Interviewer: A lone tryptophan sits among charged and small residues at a mostly helical site on our target, an SMc04008-like domain-containing protein.

The target sequence is: MSEISPEQRTAFEAAAFRRLLEHLRERSDVQNIDLMNLAGFCRNCLSNWYREAAEASGVPMSKEESREIVYGMPYEEWRTQNQGEASPEQKAAFERNRPKE

The binder is a nanobody, numbered sequentially along its chain, and starts as: DVQLVESGGGLVQAGGSLRLSCAASGFTSSNYVMYWGRQAPGKGREWVSGIIDRLRYIAYASSVKGRFTISRDNAKNTLYLQMNNLKPEDTALYYCARYLITDDVDPKYWGQGTQVTVSS

Folding the sequences together gives this model.
Amino acid sequence: MSEISPEQRTAFEAAAFRRLLEHLRERSDVQNIDLMNLAGFCRNCLSNWYREAAEASGVPMSKEESREIVYGMPYEEWRTQNQGEASPEQKAAFERNRPKE
Amino acid sequence: DVQLVESGGGLVQAGGSLRLSCAASGFTSSNYVMYWGRQAPGKGREWVSGIIDRLRYIAYASSVKGRFTISRDNAKNTLYLQMNNLKPEDTALYYCARYLITDDVDPKYWGQGTQVTVSS
């Protein structure tokens, strides 16, 4: 097998990362706290990692800019949409776990 | 307390080489984005090279690519800049900096700098 060039490796990693972001956007029902408890990172971690690479490359990037890259929209808009509508499963889980009298 | 101390500057003729050091104390530099910047007399600060150790990520400004090499020694908590084929336009105060990612503000710590003067 021919070795992958450094440029190809970067392109493949970027494509995989974009696919990861698309997948996470499709799963807006999964909260960042759930991801953190399961895997030790969340969407905001990804935005911070993206921002780190930009800064290491001399490209200034704000917190808001990096979050928009990961979320595909301004973060506050994403938070409002996902806080304002709980899934039926989330509502059912809340009712099952509610403290008993 | 956090400190960054640069050394290794000096006067050198064009075409020559210098190696700059940045000794870090008060933090583990491999956990942070670290970079070298420079400021020529009467100019603003210019980013030169950056490194994210845990990602094996290194970047250079186009003006120094191929001539400068950033590296680090984690055991000594020290960042280096090897500068080859120096030009008069490389004359500047060189400093290292720590970038801190937070949710609020991007505070950066930098050292006092070390002067590099390249004569024709």

What is the evidence?

Designer: Every structure and binding outcome here is computed, not measured. Each step is compared with the parent, the best design so far.

Interviewer: Take V33I/Y99R/D103W. Binder V33 rests on target E52 and A56, Y99 on target E55, and D103 has a backbone hydrogen bond to target K63 and a salt bridge to R67. Does the variant attach better?

Designer: No, it is predicted to attach less well, with no reliable pose. Losing the salt bridge may hurt, but no swap is isolated.

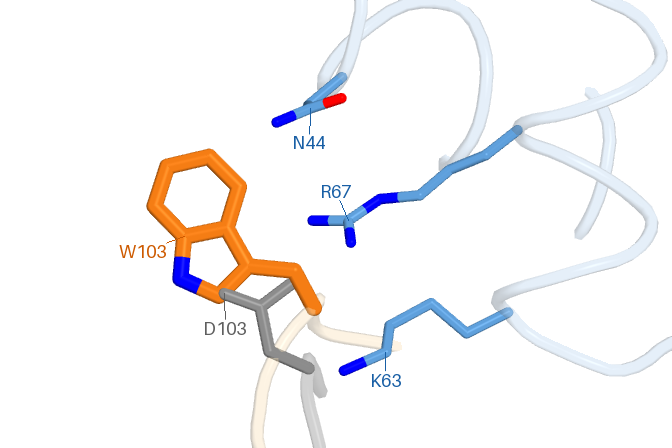
D103W overlaid on the parent's pose near target N44, K63 and R67, with the old side chain gray, the new orange and target residues blue. Here and below, any dashes link polar atoms that lie close in one sampled model; the discussion ignores those that don't recur across predictions.

Interviewer: Classify the effect of Y57R/A59T/D106S. Binder Y57 touches target A56 and hydrogen-bonds to S57, which binder A59 also touches. Binder D106 pairs with target R51, near E55.

Designer: Predicted binding decreases, and the placement is uncertain. Removing either the aromatic ring or the charge pair could contribute.

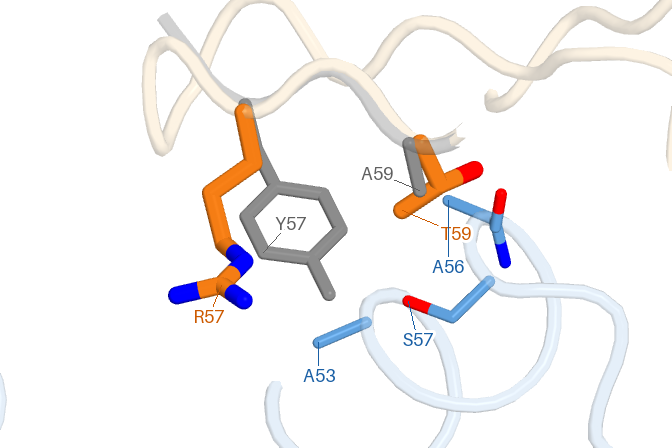
Y57R/A59T overlaid on the parent's pose beside target A53, A56 and S57.

Interviewer: V33Y/A59L enlarges the residues lying against target E52, A56 and S57. Does recognition improve?

Designer: No, modelled recognition worsens. No dependable pose emerges, perhaps because larger side chains crowd the helix.

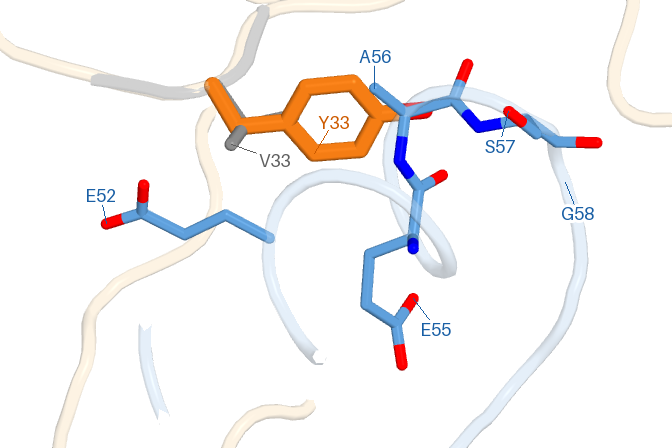
V33Y overlaid on the parent's pose with target E52, E55, A56, S57 and G58.

Interviewer: V33Y/D106Y replaces that same valine and the aspartate paired with target R51. Does it bind more tightly?

Designer: No, computed binding is weaker, without a trustworthy pose. Added bulk and lost charge are both plausible causes.

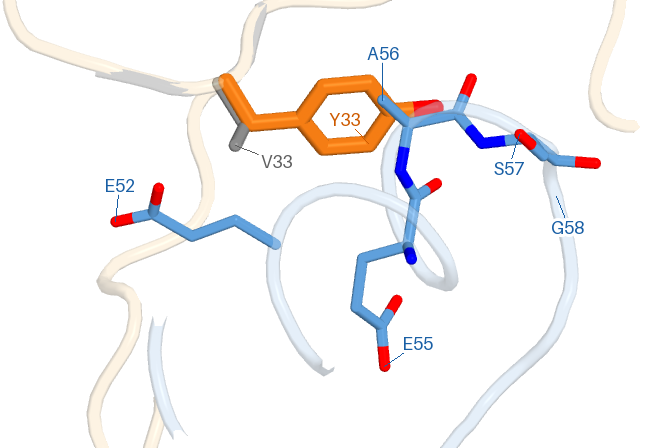
V33Y superimposed on the parent's pose near target E52, E55 and A56.

Interviewer: How does I52R/D103K affect the bound state? Binder I52 covers target E52, A53 and A56, while D103 engages target K63 and R67.

Designer: It is predicted to be destabilised, and the contacts are unresolved. Lysine facing two basic target residues may be repelled, though the arginine could also matter.

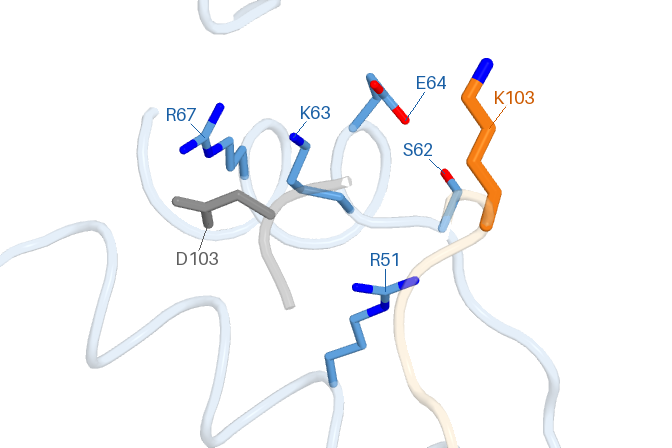
D103K overlaid on the parent's pose near target R51, K63 and R67.

Interviewer: In CDR3, I101 lies against target N48, R51 and E52. Does the binder attach better after I101E?

Designer: No, it is expected to attach less well. The pose is uncertain, but a carboxylate beside target E52 could bring repulsion and be costly to bury.

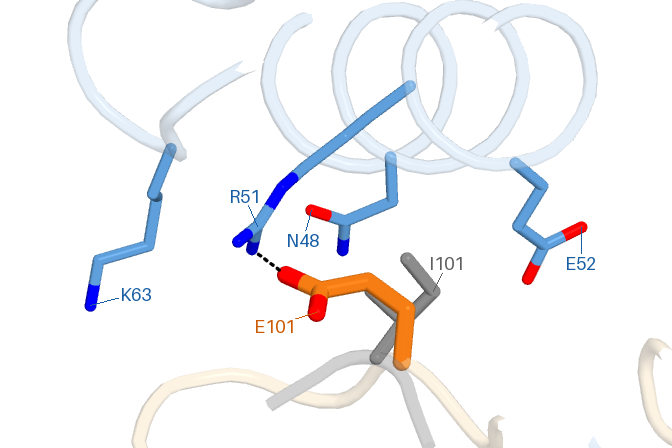
I101E with target N48, R51, E52 and K63.

Interviewer: Classify M34Q/I101N, which changes that isoleucine and a methionine with no steady target contact.

Designer: Predicted binding is about unchanged, so the start remains the parent. Binder N101 hydrogen-bonds to target R51 and the N48 backbone. Binder R54 pairs with target E52, and binder T102 and D106 engage target K63. These polar contacts may offset lost packing.

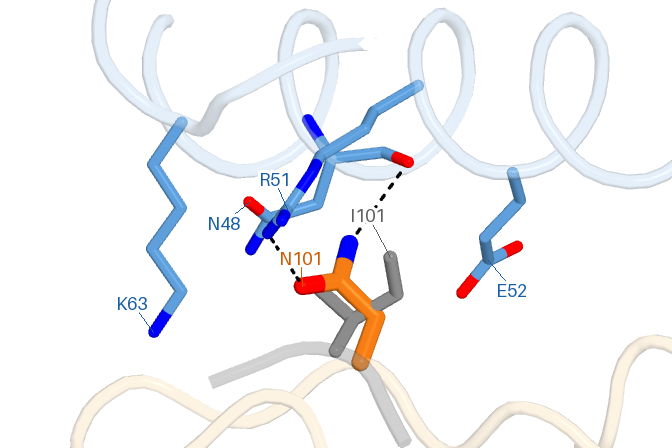
I101N with target N48, R51, E52 and K63.

Interviewer: I52V shortens the CDR2 side chain covering target E52, A53 and A56. Does recognition improve?

Designer: Yes, modelled recognition improves greatly, making this the parent. V52 touches only target E52, but binder G50 gains a backbone-to-backbone hydrogen bond with target A56. Binder R54 forms a salt bridge with target E52, and binder L55 meets the target's tryptophan, W49. One less carbon probably lets the loop settle closer.

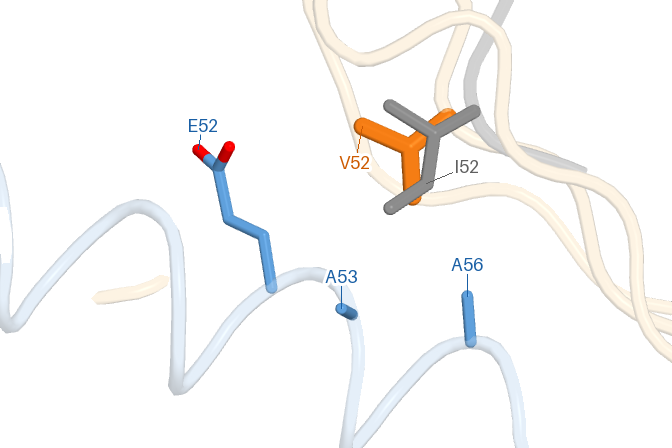
I52V with target E52, A53 and A56.

Interviewer: Y99K replaces the ring resting on target E55. Is binding tighter?

Designer: No, computed binding is essentially unchanged. K99 keeps that packing and adds a salt bridge to E55, but sits near target R51, so attraction and repulsion may cancel.

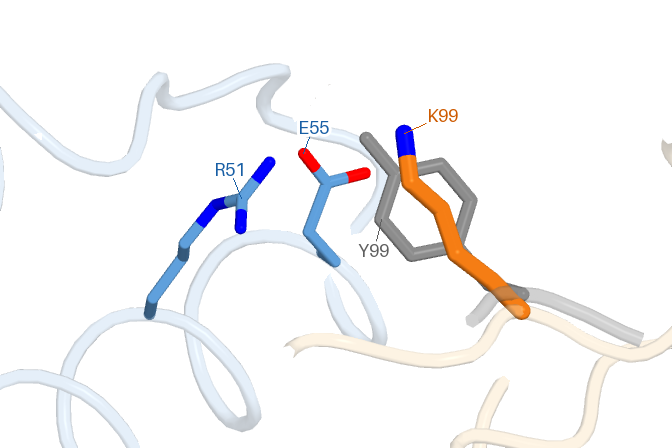
Y99K with target R51 and E55.

Interviewer: Binder T102 only grazes target K63. What does T102S do to the bound state?

Designer: It is practically unaltered in the prediction. Serine brushes target N48, suggesting a peripheral position. Binder K108 gains a salt bridge to target E55, without evident benefit.

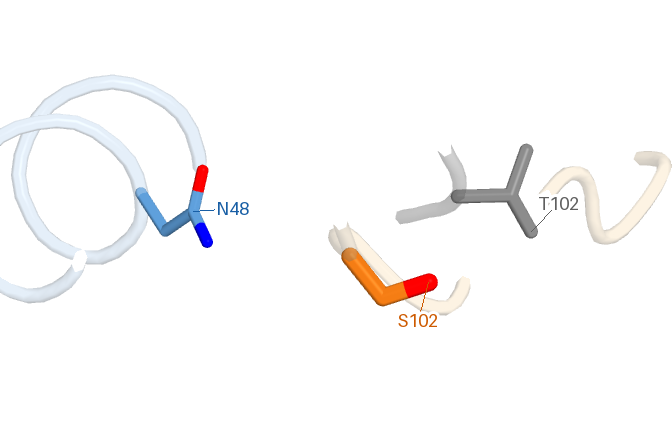
T102S near target N48, with the parent overlaid on the new pose.

Interviewer: Y99V/K108R changes the tyrosine on target E55 and a lysine with no steady contact in the parent. Does it attach better?

Designer: Yes, it is predicted to attach better, and both swaps carry forward. V99 still touches target E55, and R108 forms a salt bridge with it. Binder D103 gains a hydrogen bond to target N48 and recovers its bridge to R67. Compact packing beside a charge pair may suit E55, but neither swap earns the credit alone.

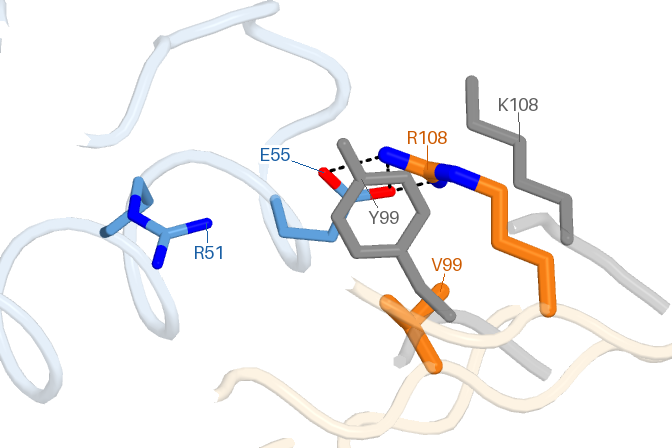
Y99V/K108R with target R51 and E55.

Interviewer: Classify V33Y/I101K. V33 now contacts target E52, E55 and A56, and I101 still meets target N48, R51 and E52.

Designer: Predicted binding decreases sharply, with no credible pose. Tyrosine may crowd the helix, and lysine may repel target R51.

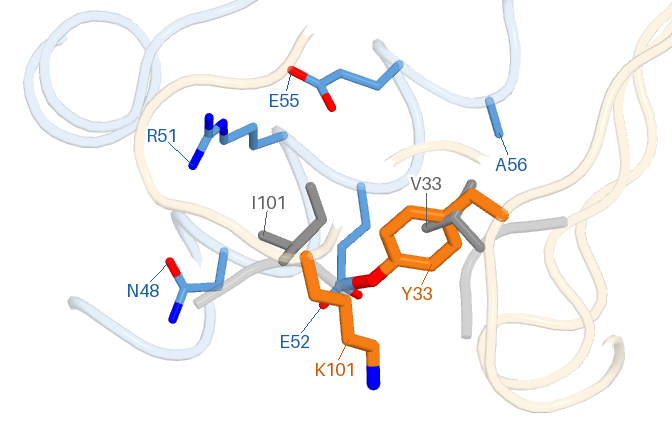
V33Y/I101K with target N48, R51, E52, E55 and A56.

Interviewer: V33W/R54N/R108Q replaces that valine and the arginines paired with target E52 and E55. Is recognition improved?

Designer: No, modelled recognition is far worse, and the placement is unresolved. Extra bulk and the removal of both positive charges could each contribute.

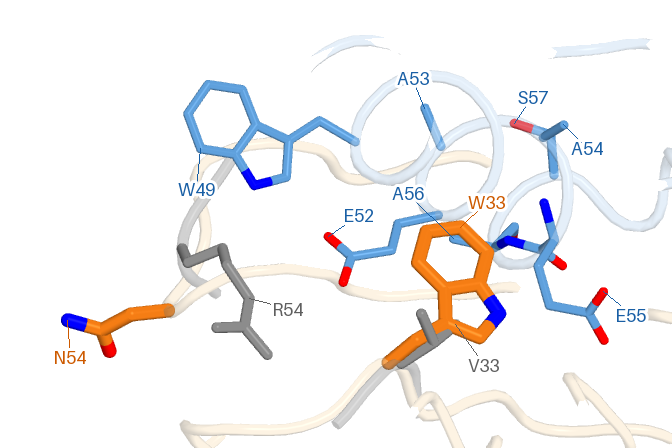
V33W/R54N overlaid on the parent's pose near target W49, E52, E55 and A56.

Interviewer: R54K alters the arginine bridging to target E52. Does it bind more tightly?

Designer: No, computed binding is much the same. Lysine makes no steady contact, so that particular bridge seems dispensable when the charge remains.

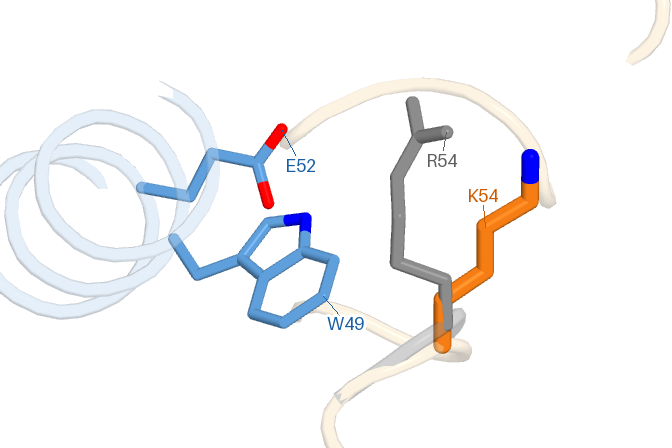
R54K with target W49 and E52.

Interviewer: Binder I51 just brushes target A56. How does I51L affect the bound state?

Designer: It is predicted to be essentially unaltered. Leucine is equally marginal, which may explain the tolerance, although binder V99 loses contact with target E55.

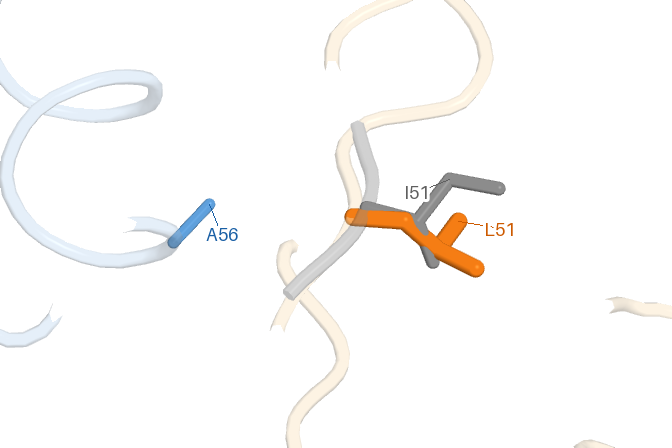
I51L with target A56.

Interviewer: R56N/V105K/P107E changes binder residues with no steady target contact. Does it attach better?

Designer: Yes, it is expected to attach better, and becomes the parent. The replacements make no steady contact either, but binder D104 gains a backbone hydrogen bond to target K63. Loop shape or overall charge might be responsible; the contacts do not settle it.

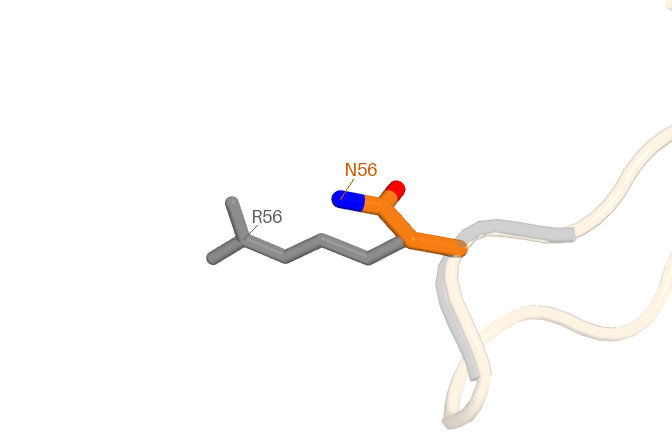
R56N, with no target residue close enough to draw.

Interviewer: Classify Y57K. The tyrosine lies over target A53 and A56 and hydrogen-bonds to S57.

Designer: Predicted binding decreases greatly. Lysine scarcely reaches those residues, and binder G50 loses its backbone bond to target A56. The flat ring probably covers the small alanines in a way a flexible, charged chain cannot.

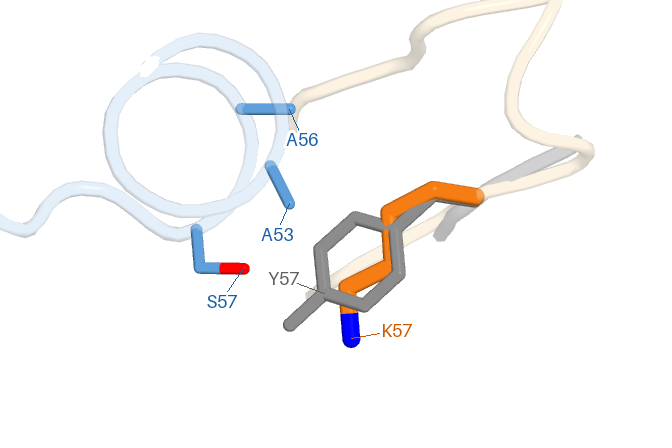
Y57K with target A53, A56 and S57.

Interviewer: I101H puts a ring where isoleucine meets target N48, R51 and E52. Does recognition improve?

Designer: No, modelled recognition worsens. Histidine touches target R51 and E55, hydrogen-bonding to the latter, but leaves N48 and E52. Binder D104 also loses its bond to target K63, so the ring may shift the loop.

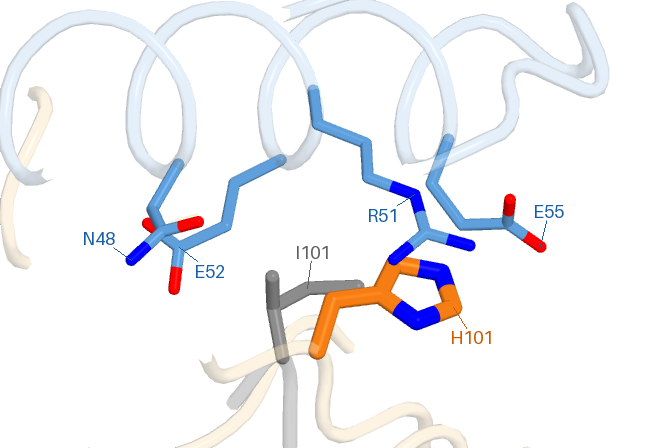
I101H with target N48, R51, E52 and E55.

Interviewer: Binder R54 now leans on target W49 and pairs with E52. Does the R54N variant bind more tightly?

Designer: No, computed binding is weaker. Asparagine makes no steady contact, and binder L55 loses its packing against target E52. Since lysine is tolerated in an earlier parent, positive charge may matter more than the exact bridge.

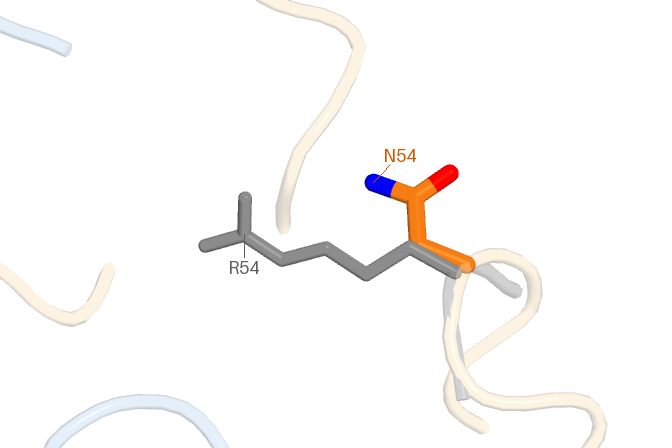
R54N with the parent overlaid on the new pose and no target residue close enough to draw.

Interviewer: Which design ranks best overall?

Designer: The one carrying I52V/R56N/Y99V/V105K/P107E/K108R. It is predicted to bind far better than the start, with moderate confidence in its interface.

Its sequence is: DVQLVESGGGLVQAGGSLRLSCAASGFTSSNYVMYWGRQAPGKGREWVSGIVDRLNYIAYASSVKGRFTISRDNAKNTLYLQMNNLKPEDTALYYCARVLITDDKDERYWGQGTQVTVSS

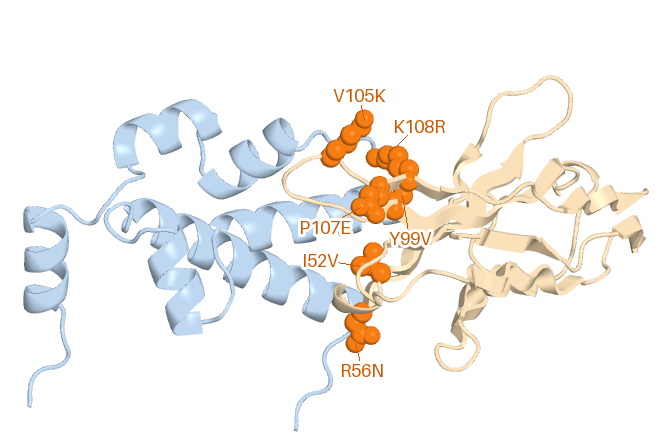
The final complex, with the target pale blue, the binder pale orange and side chains differing from the start as orange spheres.

Interviewer: What does this target want from a binder?

Designer: The predictions favor a close fit around target A53, A56 and S57. On the binder, that means a compact valine at 52, tyrosine at 57, the G50 backbone bond, and packing from V33, A59 and framework W47, with L55 against target W49.

They also favor complementary charges around that patch: a basic residue at binder 54 for target E52, and R108 with V99 for target E55. Binder D103 and D106 answer target R67 and R51. At binder 101, isoleucine fits and asparagine appears tolerated.

They disfavor glutamate or histidine at binder 101, lysine at 57 and asparagine at 54. Every variant that enlarges binder V33 or A59, or replaces D103 or D106, also ranks lower, though those swaps always come with others.